A tyrosine forms the very last residue of the target, a cyanobacterial Doc (death on curing) toxin, or possibly one domain of it. This tyrosine lies at a site made of nonpolar strand residues bordered by polar and charged loops. All structures and binding effects described here come from calculation, and none is an experimental result.

Target sequence: MSQVSWLESALSDIQRHIETLQKSAPDAVDEFAEVIIHAGNSLETFPKRYPVVRQNSVIRKMPVPFGKYGYCLYYVVSDDDVLILQVMHGRESSPY

The binder is a nanobody, numbered sequentially along its chain, and starts as: EVQLVESGGGLVQAGGSLRLSCVASGIDFAGSILAWYRQPPGNERDWVATIIESFTVYADSVKGRFTVSRDNAKNTLYLQMNSLEPEDTATYYCWDEFTDIWGQGTLVTVSS

Backbone model:
Amino acid sequence: MSQVSWLESALSDIQRHIETLQKSAPDAVDEFAEVIIHAGNSLETFPKRYPVVRQNSVIRKMPVPFGKYGYCLYYVVSDDDVLILQVMHGRESSPY
Amino acid sequence: EVQLVESGGGLVQAGGSLRLSCVASGIDFAGSILAWYRQPPGNERDWVATIIESFTVYADSVKGRFTVSRDNAKNTLYLQMNSLEPEDTATYYCWDEFTDIWGQGTLVTVSS
Repeated sequence: MSQVSWLESALSDIQRHIETLQKSAPDAVDEFAEVIIHAGNSLETFPKRYPVVRQNSVIRKMPVPFGKYGYCLYYVVSDDDVLILQVMHGRESSPY
Repeated sequence: EVQLVESGGGLVQAGGSLRLSCVASGIDFAGSILAWYRQPPGNERDWVATIIESFTVYADSVKGRFTVSRDNAKNTLYLQMNSLEPEDTATYYCWDEFTDIWGQGTLVTVSS
């Protein structure tokens, strides 16, 4: 079972999305936070099930359904460790 | 201007050690995701190791023998290579994920 950690940038992304949702869909904020945290923690098992973003990268992309466009978690796997790097809205440009 | 410059390659006997350096300029080094790749003679470029802050990821073929590290004060990425084997012979490149910029490479030759 893998240990999941969140990089400071990923936590900052979550906060940024919460602030956006508080303005546009305040009733969805608690559910968003729960869905994102649960999705990231699910990588404790079978963390390599999602593909790398491109051939020369170790960064993997996990789609997370939420709302119309969803979100993506970008993460890396090393042995028994998972590090979540970014949380991006489906309409944002990929950081990688 | 983004620039990555590798150094430290050379000829070493099997079982030996080398430490490679990659000096970066023109990037936000502390915030970068940095990697080492290698290209054996006549082959394609293979991933070796990646470092994100202090989080490190290694290819299976080098795990336990190679260590990637960084010195943010010197804008330098390191690859410590121990227990070298002839199969480690390659040109070693550093790469910055954010800018997609490669260095020019440093040749490592491991003789039996």

Every substitution is in the binder. Each candidate is made from, and compared with, the parent sequence, meaning the best design so far.

The first candidate is E97F, in CDR3. Binder Glu97 forms a salt bridge with target Arg54, hydrogen-bonds to Ser57 and rests against Ile59 and Tyr96. The candidate is a poorer predicted binder and cannot be placed reliably on the target. Phenylalanine can make neither polar interaction, which probably explains the loss.

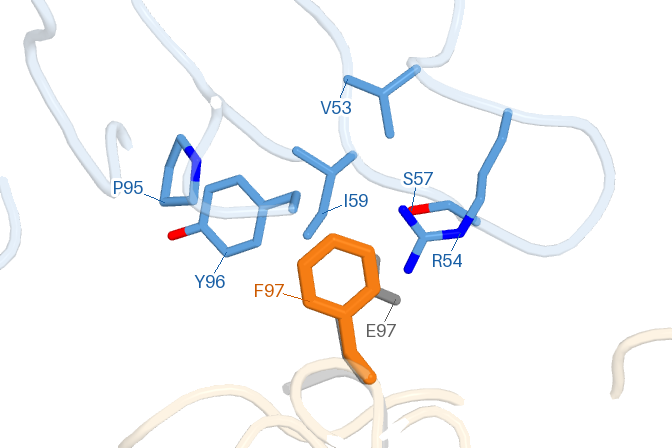
E97F overlaid on the parent pose near target Arg54, Ser57, Ile59 and Tyr96, with the old side chain gray, the new one orange and target residues blue. Here and below, any dashes link polar atoms that lie close in one sampled model; a bond that most other predictions lack is treated as absent in the text.

T50R, F55L and T56N come together in CDR2. Thr50 touches target Val58, Phe55 covers target Val76, Ser78, Asp81 and Leu83, and the Thr56 backbone hydrogen-bonds to Ser78. The calculation disfavors the set, leaving its position uncertain. A charge beside Val58 or the loss of the aromatic ring could be responsible.

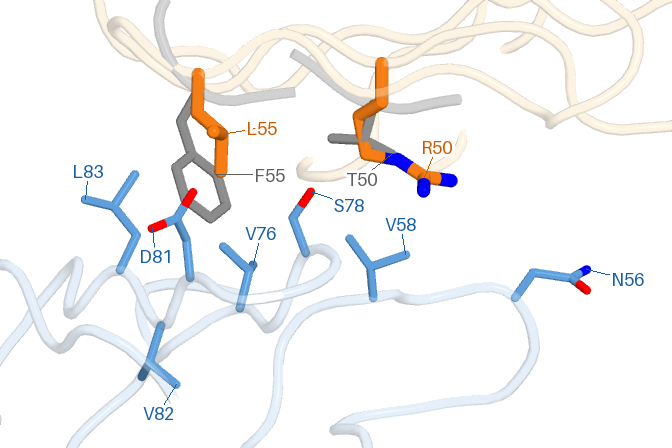
F55L and T50R beside target Val58, Val76, Ser78 and Leu83.

Another candidate combines I33F, E53G and F98L. Ile33 in CDR1 meets target Tyr96, Glu53 in CDR2 meets target Leu7, and Phe98 in CDR3 grazes target Pro95. The combination is expected to reduce affinity. No dependable complex emerges, and the cost cannot be assigned to any one substitution.

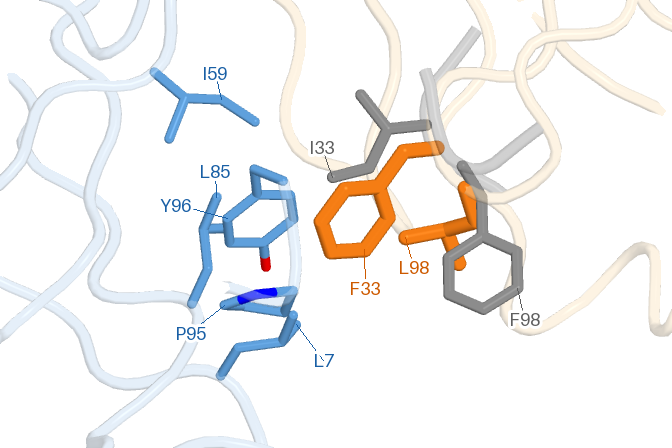
I33F and F98L near target Ile59, Pro95 and Tyr96.

T50W, I52R and F55M alter the CDR2 residues facing target Val58, Val76 and Leu83; Ile52 also reaches target Leu85. This is a poorer predicted binder, with no trustworthy binding mode. Arginine seems ill suited to such nonpolar surroundings, though its effect is not isolated.

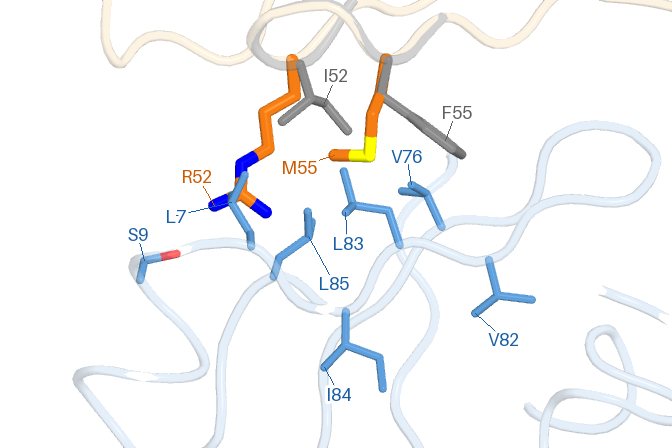
F55M and I52R superposed on the parent pose, by target Val76, Leu83 and Leu85.

E53R reverses the charge of the binder residue lying against target Leu7. The substitution is disfavored by the calculation, and the docking becomes uncertain. Glu53 has no salt bridge to lose, so its contacts offer no clear explanation.

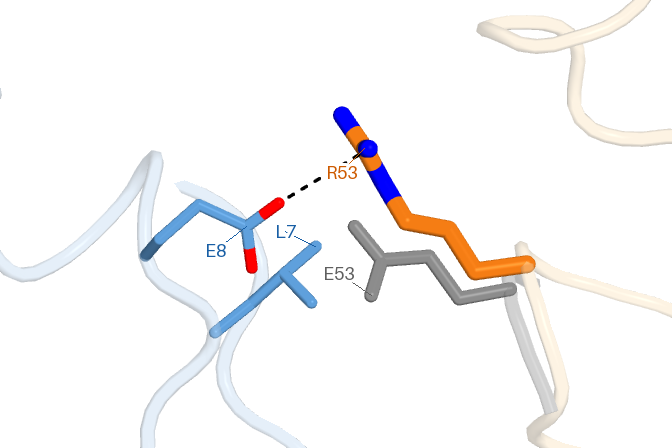
E53R next to target Leu7 and Glu8.

F55S is joined by F98W and D100P in CDR3. Phe55 spreads across the target strands, whereas Phe98 and Asp100 only brush target Pro95 and Asn56, respectively. Reduced affinity is expected, and the model finds no convincing placement. Serine would give up much nonpolar surface, but proline could also distort CDR3.

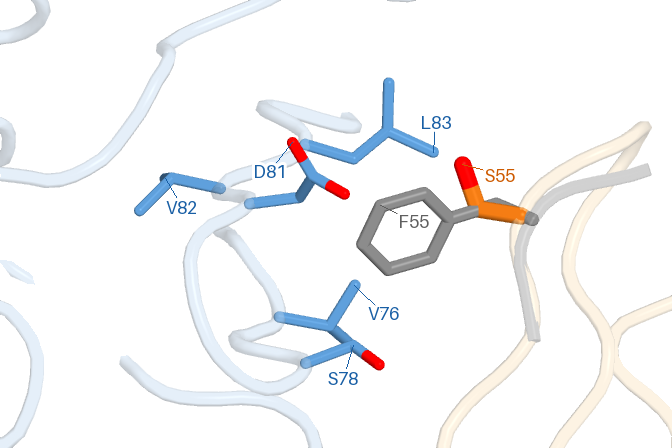
F55S overlaid on the parent pose beside target Val76, Ser78, Asp81 and Leu83.

V57Y puts an aromatic ring in CDR2, where valine touches target Ser78. The result is a poorer predicted binder whose orientation is unresolved. Tyrosine may be too bulky to fit against the strand.

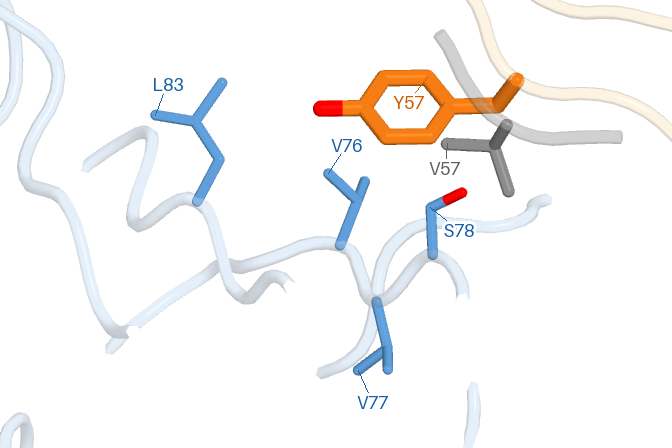
V57Y near target Val76, Val77 and Ser78.

I52L, V57Q and F98Y change residues that contact, in turn, the target's nonpolar strand patch, Ser78 and, faintly, Pro95. The calculation disfavors this candidate and gives no reliable complex. Two of the substitutions remove branching next to the backbone, a possible cause that this combination cannot establish.

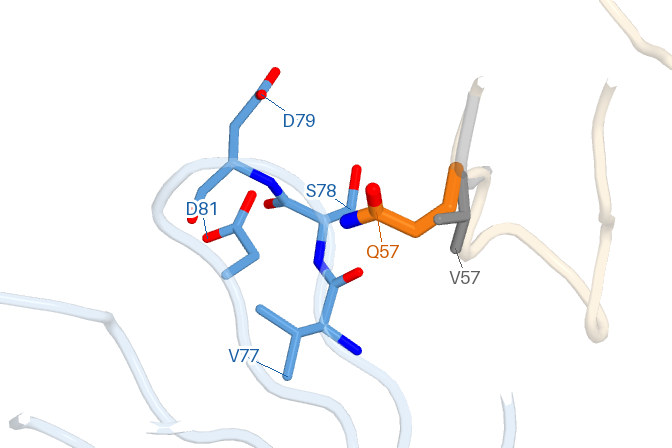
V57Q superposed on the parent pose near target Ser78, Asp79 and Asp81.

T56H replaces the threonine whose backbone hydrogen-bonds to target Ser78. Predicted binding is about the same, and the parent sequence stays. His56 keeps only a glancing contact with Ser78, suggesting that this particular hydrogen bond is dispensable.

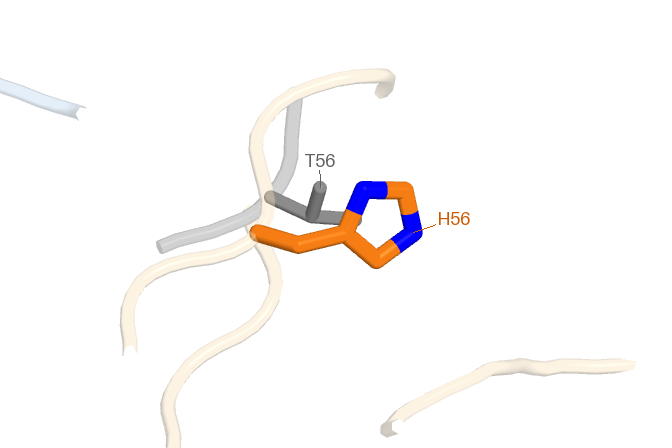
T56H, with no target residue close enough to be drawn.

T50F enlarges the binder side chain beside target Val58. The calculation shows no real preference, so the substitution is not kept. Phe50 still touches Val58 and finds no new partner; a ring apparently fits here without adding anything.

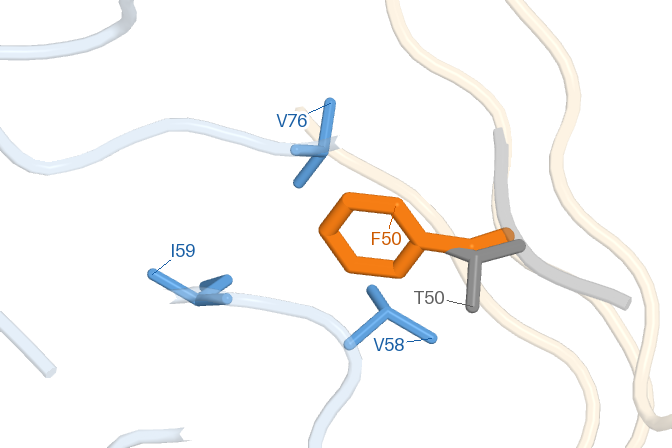
T50F beside target Val58, Ile59 and Val76.

W95S removes the CDR3 tryptophan that leans on target Asn56. Affinity is expected to change little, and the parent sequence is retained. Ser95 makes no lasting contact and binder Glu97 loses target Ile59, while binder Phe98 gains Tyr96. That exchange may offset the missing ring.

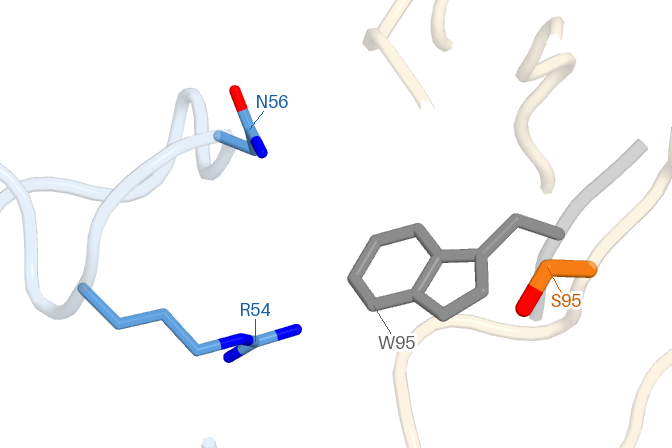
W95S near target Arg54 and Asn56.

V57I adds one carbon to the binder valine touching target Ser78. This candidate is a better predicted binder and becomes the parent sequence. Ile57 keeps Ser78 and also reaches target Val58 and Val76. The modest extension probably fills nonpolar space while preserving valine's branched shape.

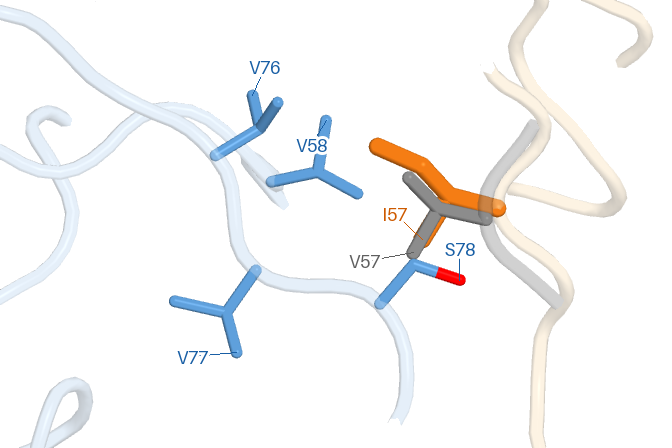
V57I among target Val58, Val76 and Ser78.

S54T adds a methyl group to a CDR2 serine with no persistent target contact. The prediction is essentially unchanged, and the substitution is set aside. Thr54 also stays clear of the target, consistent with the neutral result.

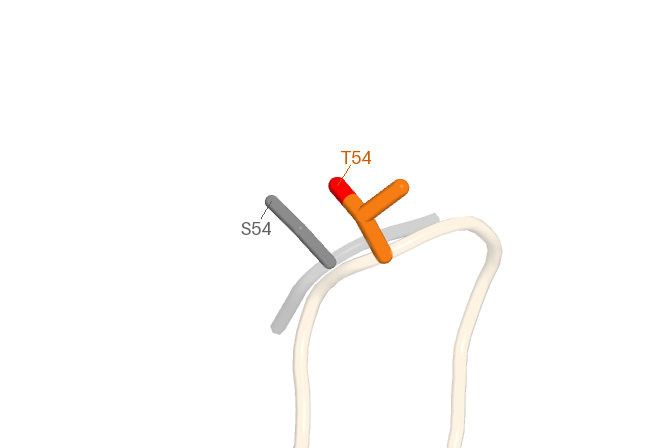
S54T, with no target residue near enough to show.

S54T returns alongside F98N and T99N in CDR3. Of the old residues, only Phe98 reaches the target, lightly touching Tyr96. The set is favored by the calculation, and all three substitutions enter the parent sequence. None of the new residues holds a contact, so contacts do not explain the gain. Since S54T alone is neutral, the asparagines may be involved, perhaps by suiting an exposed loop.

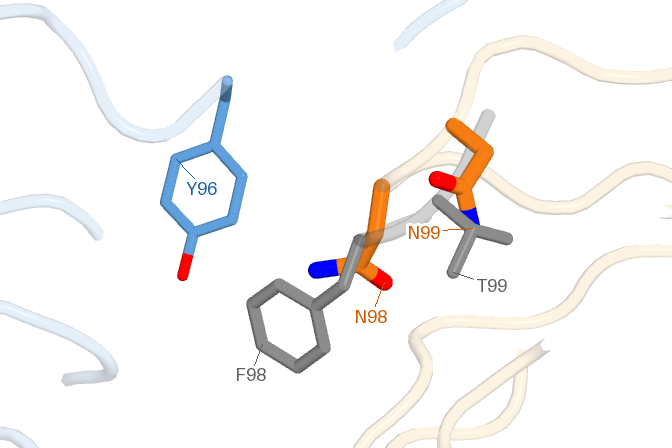
F98N and T99N near target Tyr96.

F55T, I57Q and E97N act on both sides of the site. Binder Phe55 and Ile57 cover the target surface around Val76 and Ser78, and Glu97 pairs with target Arg54 and Ser57. This is a far poorer predicted binder, lacking a credible placement. Nonpolar packing and a salt bridge are given up at once, and their shares cannot be separated.

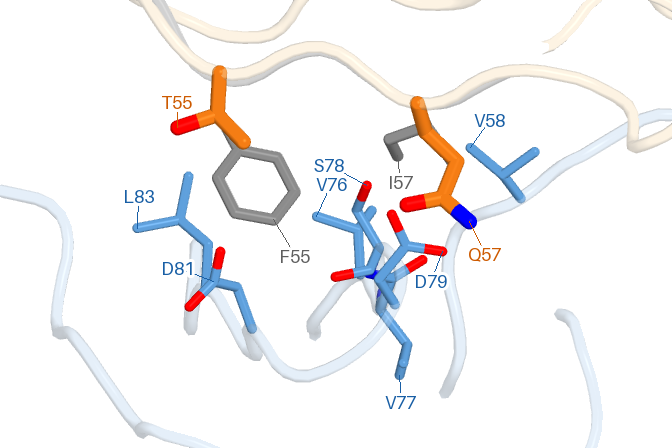
F55T and I57Q overlaid on the parent pose by target Val58, Val76, Ser78 and Leu83.

I52L, now alone, swaps in an isomer where the binder touches target Val76 and Leu85. It is expected to reduce affinity sharply, and the complex is no longer well defined. With size and polarity conserved, shape is the likely cause: leucine branches farther from the backbone and may not support the same CDR2 conformation.

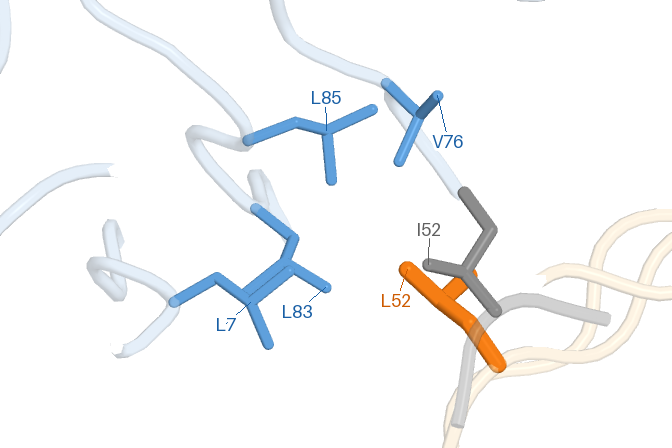
I52L near target Leu7, Val76, Leu83 and Leu85.

I33T shortens the CDR1 side chain resting against target Tyr96. The calculation disfavors it. Thr33 only skims Tyr96 and Ile59, so the smaller, more polar residue probably leaves the tyrosine less well covered.

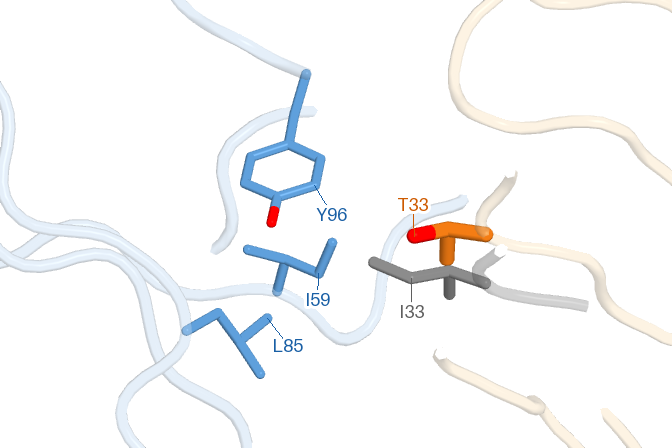
I33T beside target Ile59, Leu85 and Tyr96.

I52T places a small polar residue where isoleucine meets target Val76 and Leu85. The substitution is expected to enhance affinity and joins the parent sequence. Thr52 has no stable contact of its own, but the binder shifts. Its Phe55 trades target Ser78 and Asp81 for Ile59 and Leu85, its Tyr58 backbone hydrogen-bonds to Ser78, and its Glu53 leaves Leu7. Threonine, unlike leucine, keeps isoleucine's branch point, and its smaller size may let Phe55 settle onto a more nonpolar surface.

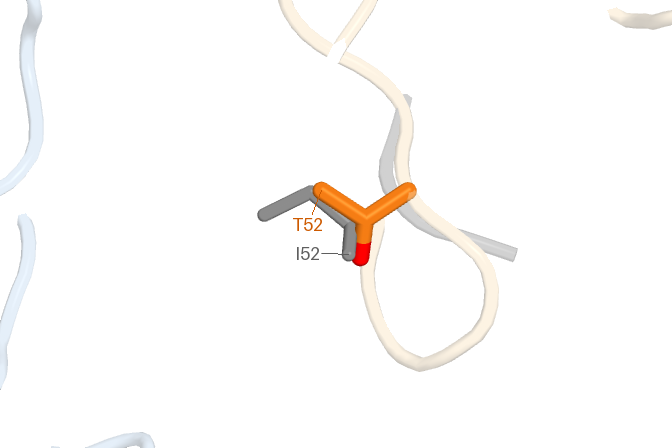
I52T with the old binder laid onto the new pose, and no target residue close enough to draw.

I57Y replaces the binder isoleucine contacting target Val76 and Ser78. The calculation strongly disfavors the candidate and cannot settle on a binding mode. As with V57Y, the ring probably exceeds the available room.

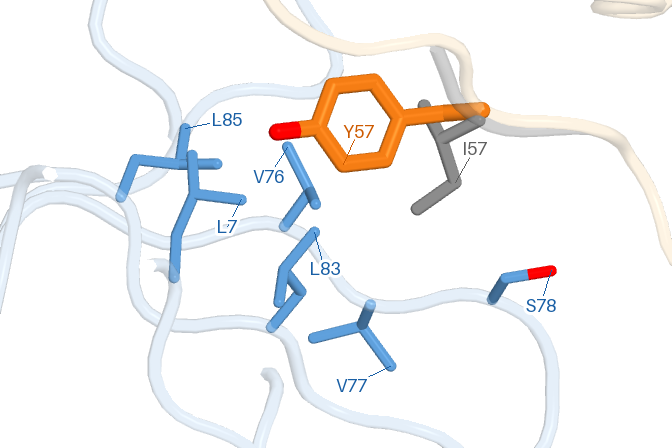
I57Y superposed on the parent pose near target Val76, Ser78, Leu83 and Leu85.

The best design overall carries I52T, S54T, V57I, F98N and T99N. It is a far better predicted binder than the start, although its modelled interface is only moderately certain.

Final sequence: EVQLVESGGGLVQAGGSLRLSCVASGIDFAGSILAWYRQPPGNERDWVATITETFTIYADSVKGRFTVSRDNAKNTLYLQMNSLEPEDTATYYCWDENNDIWGQGTLVTVSS

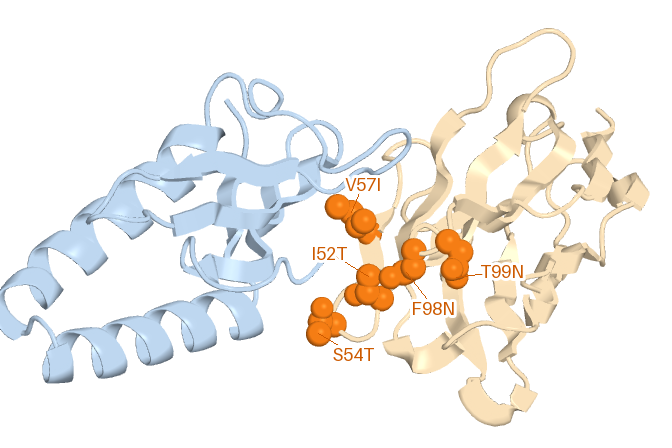
The final complex, with the target pale blue, the binder pale orange and the side chains that differ from the start as orange spheres.

For this target, the predictions favor well-fitted nonpolar side chains over Ile59, Val76 and Leu85. Binder Phe55 covers this patch, and every candidate replacing it is disfavored, though always with other substitutions present. Beside it, binder position 57 does best with isoleucine, and position 52 with a small residue branched next to the backbone, threonine. Binder Ile33 supplies nonpolar cover for target Tyr96.

Around that patch, the predictions favor polar partners, notably binder Glu97 for target Arg54 and Ser57. The final model also has binder Tyr37 hydrogen-bonding to the backbone of target Asn56, Trp47 against target Val58, and Lys63 pairing with target Asp81 and Ser78. These framework positions are untested, as is binder Asp60, which sits near the like charge of target Asp79.

Binder positions 50, 54, 56 and 95 each tolerate the single substitution tried, and asparagines at 98 and 99 belong to a favored set. The calculations argue against tyrosine at 57, leucine at 52, arginine at 53, threonine at 33, and giving up the glutamate at 97.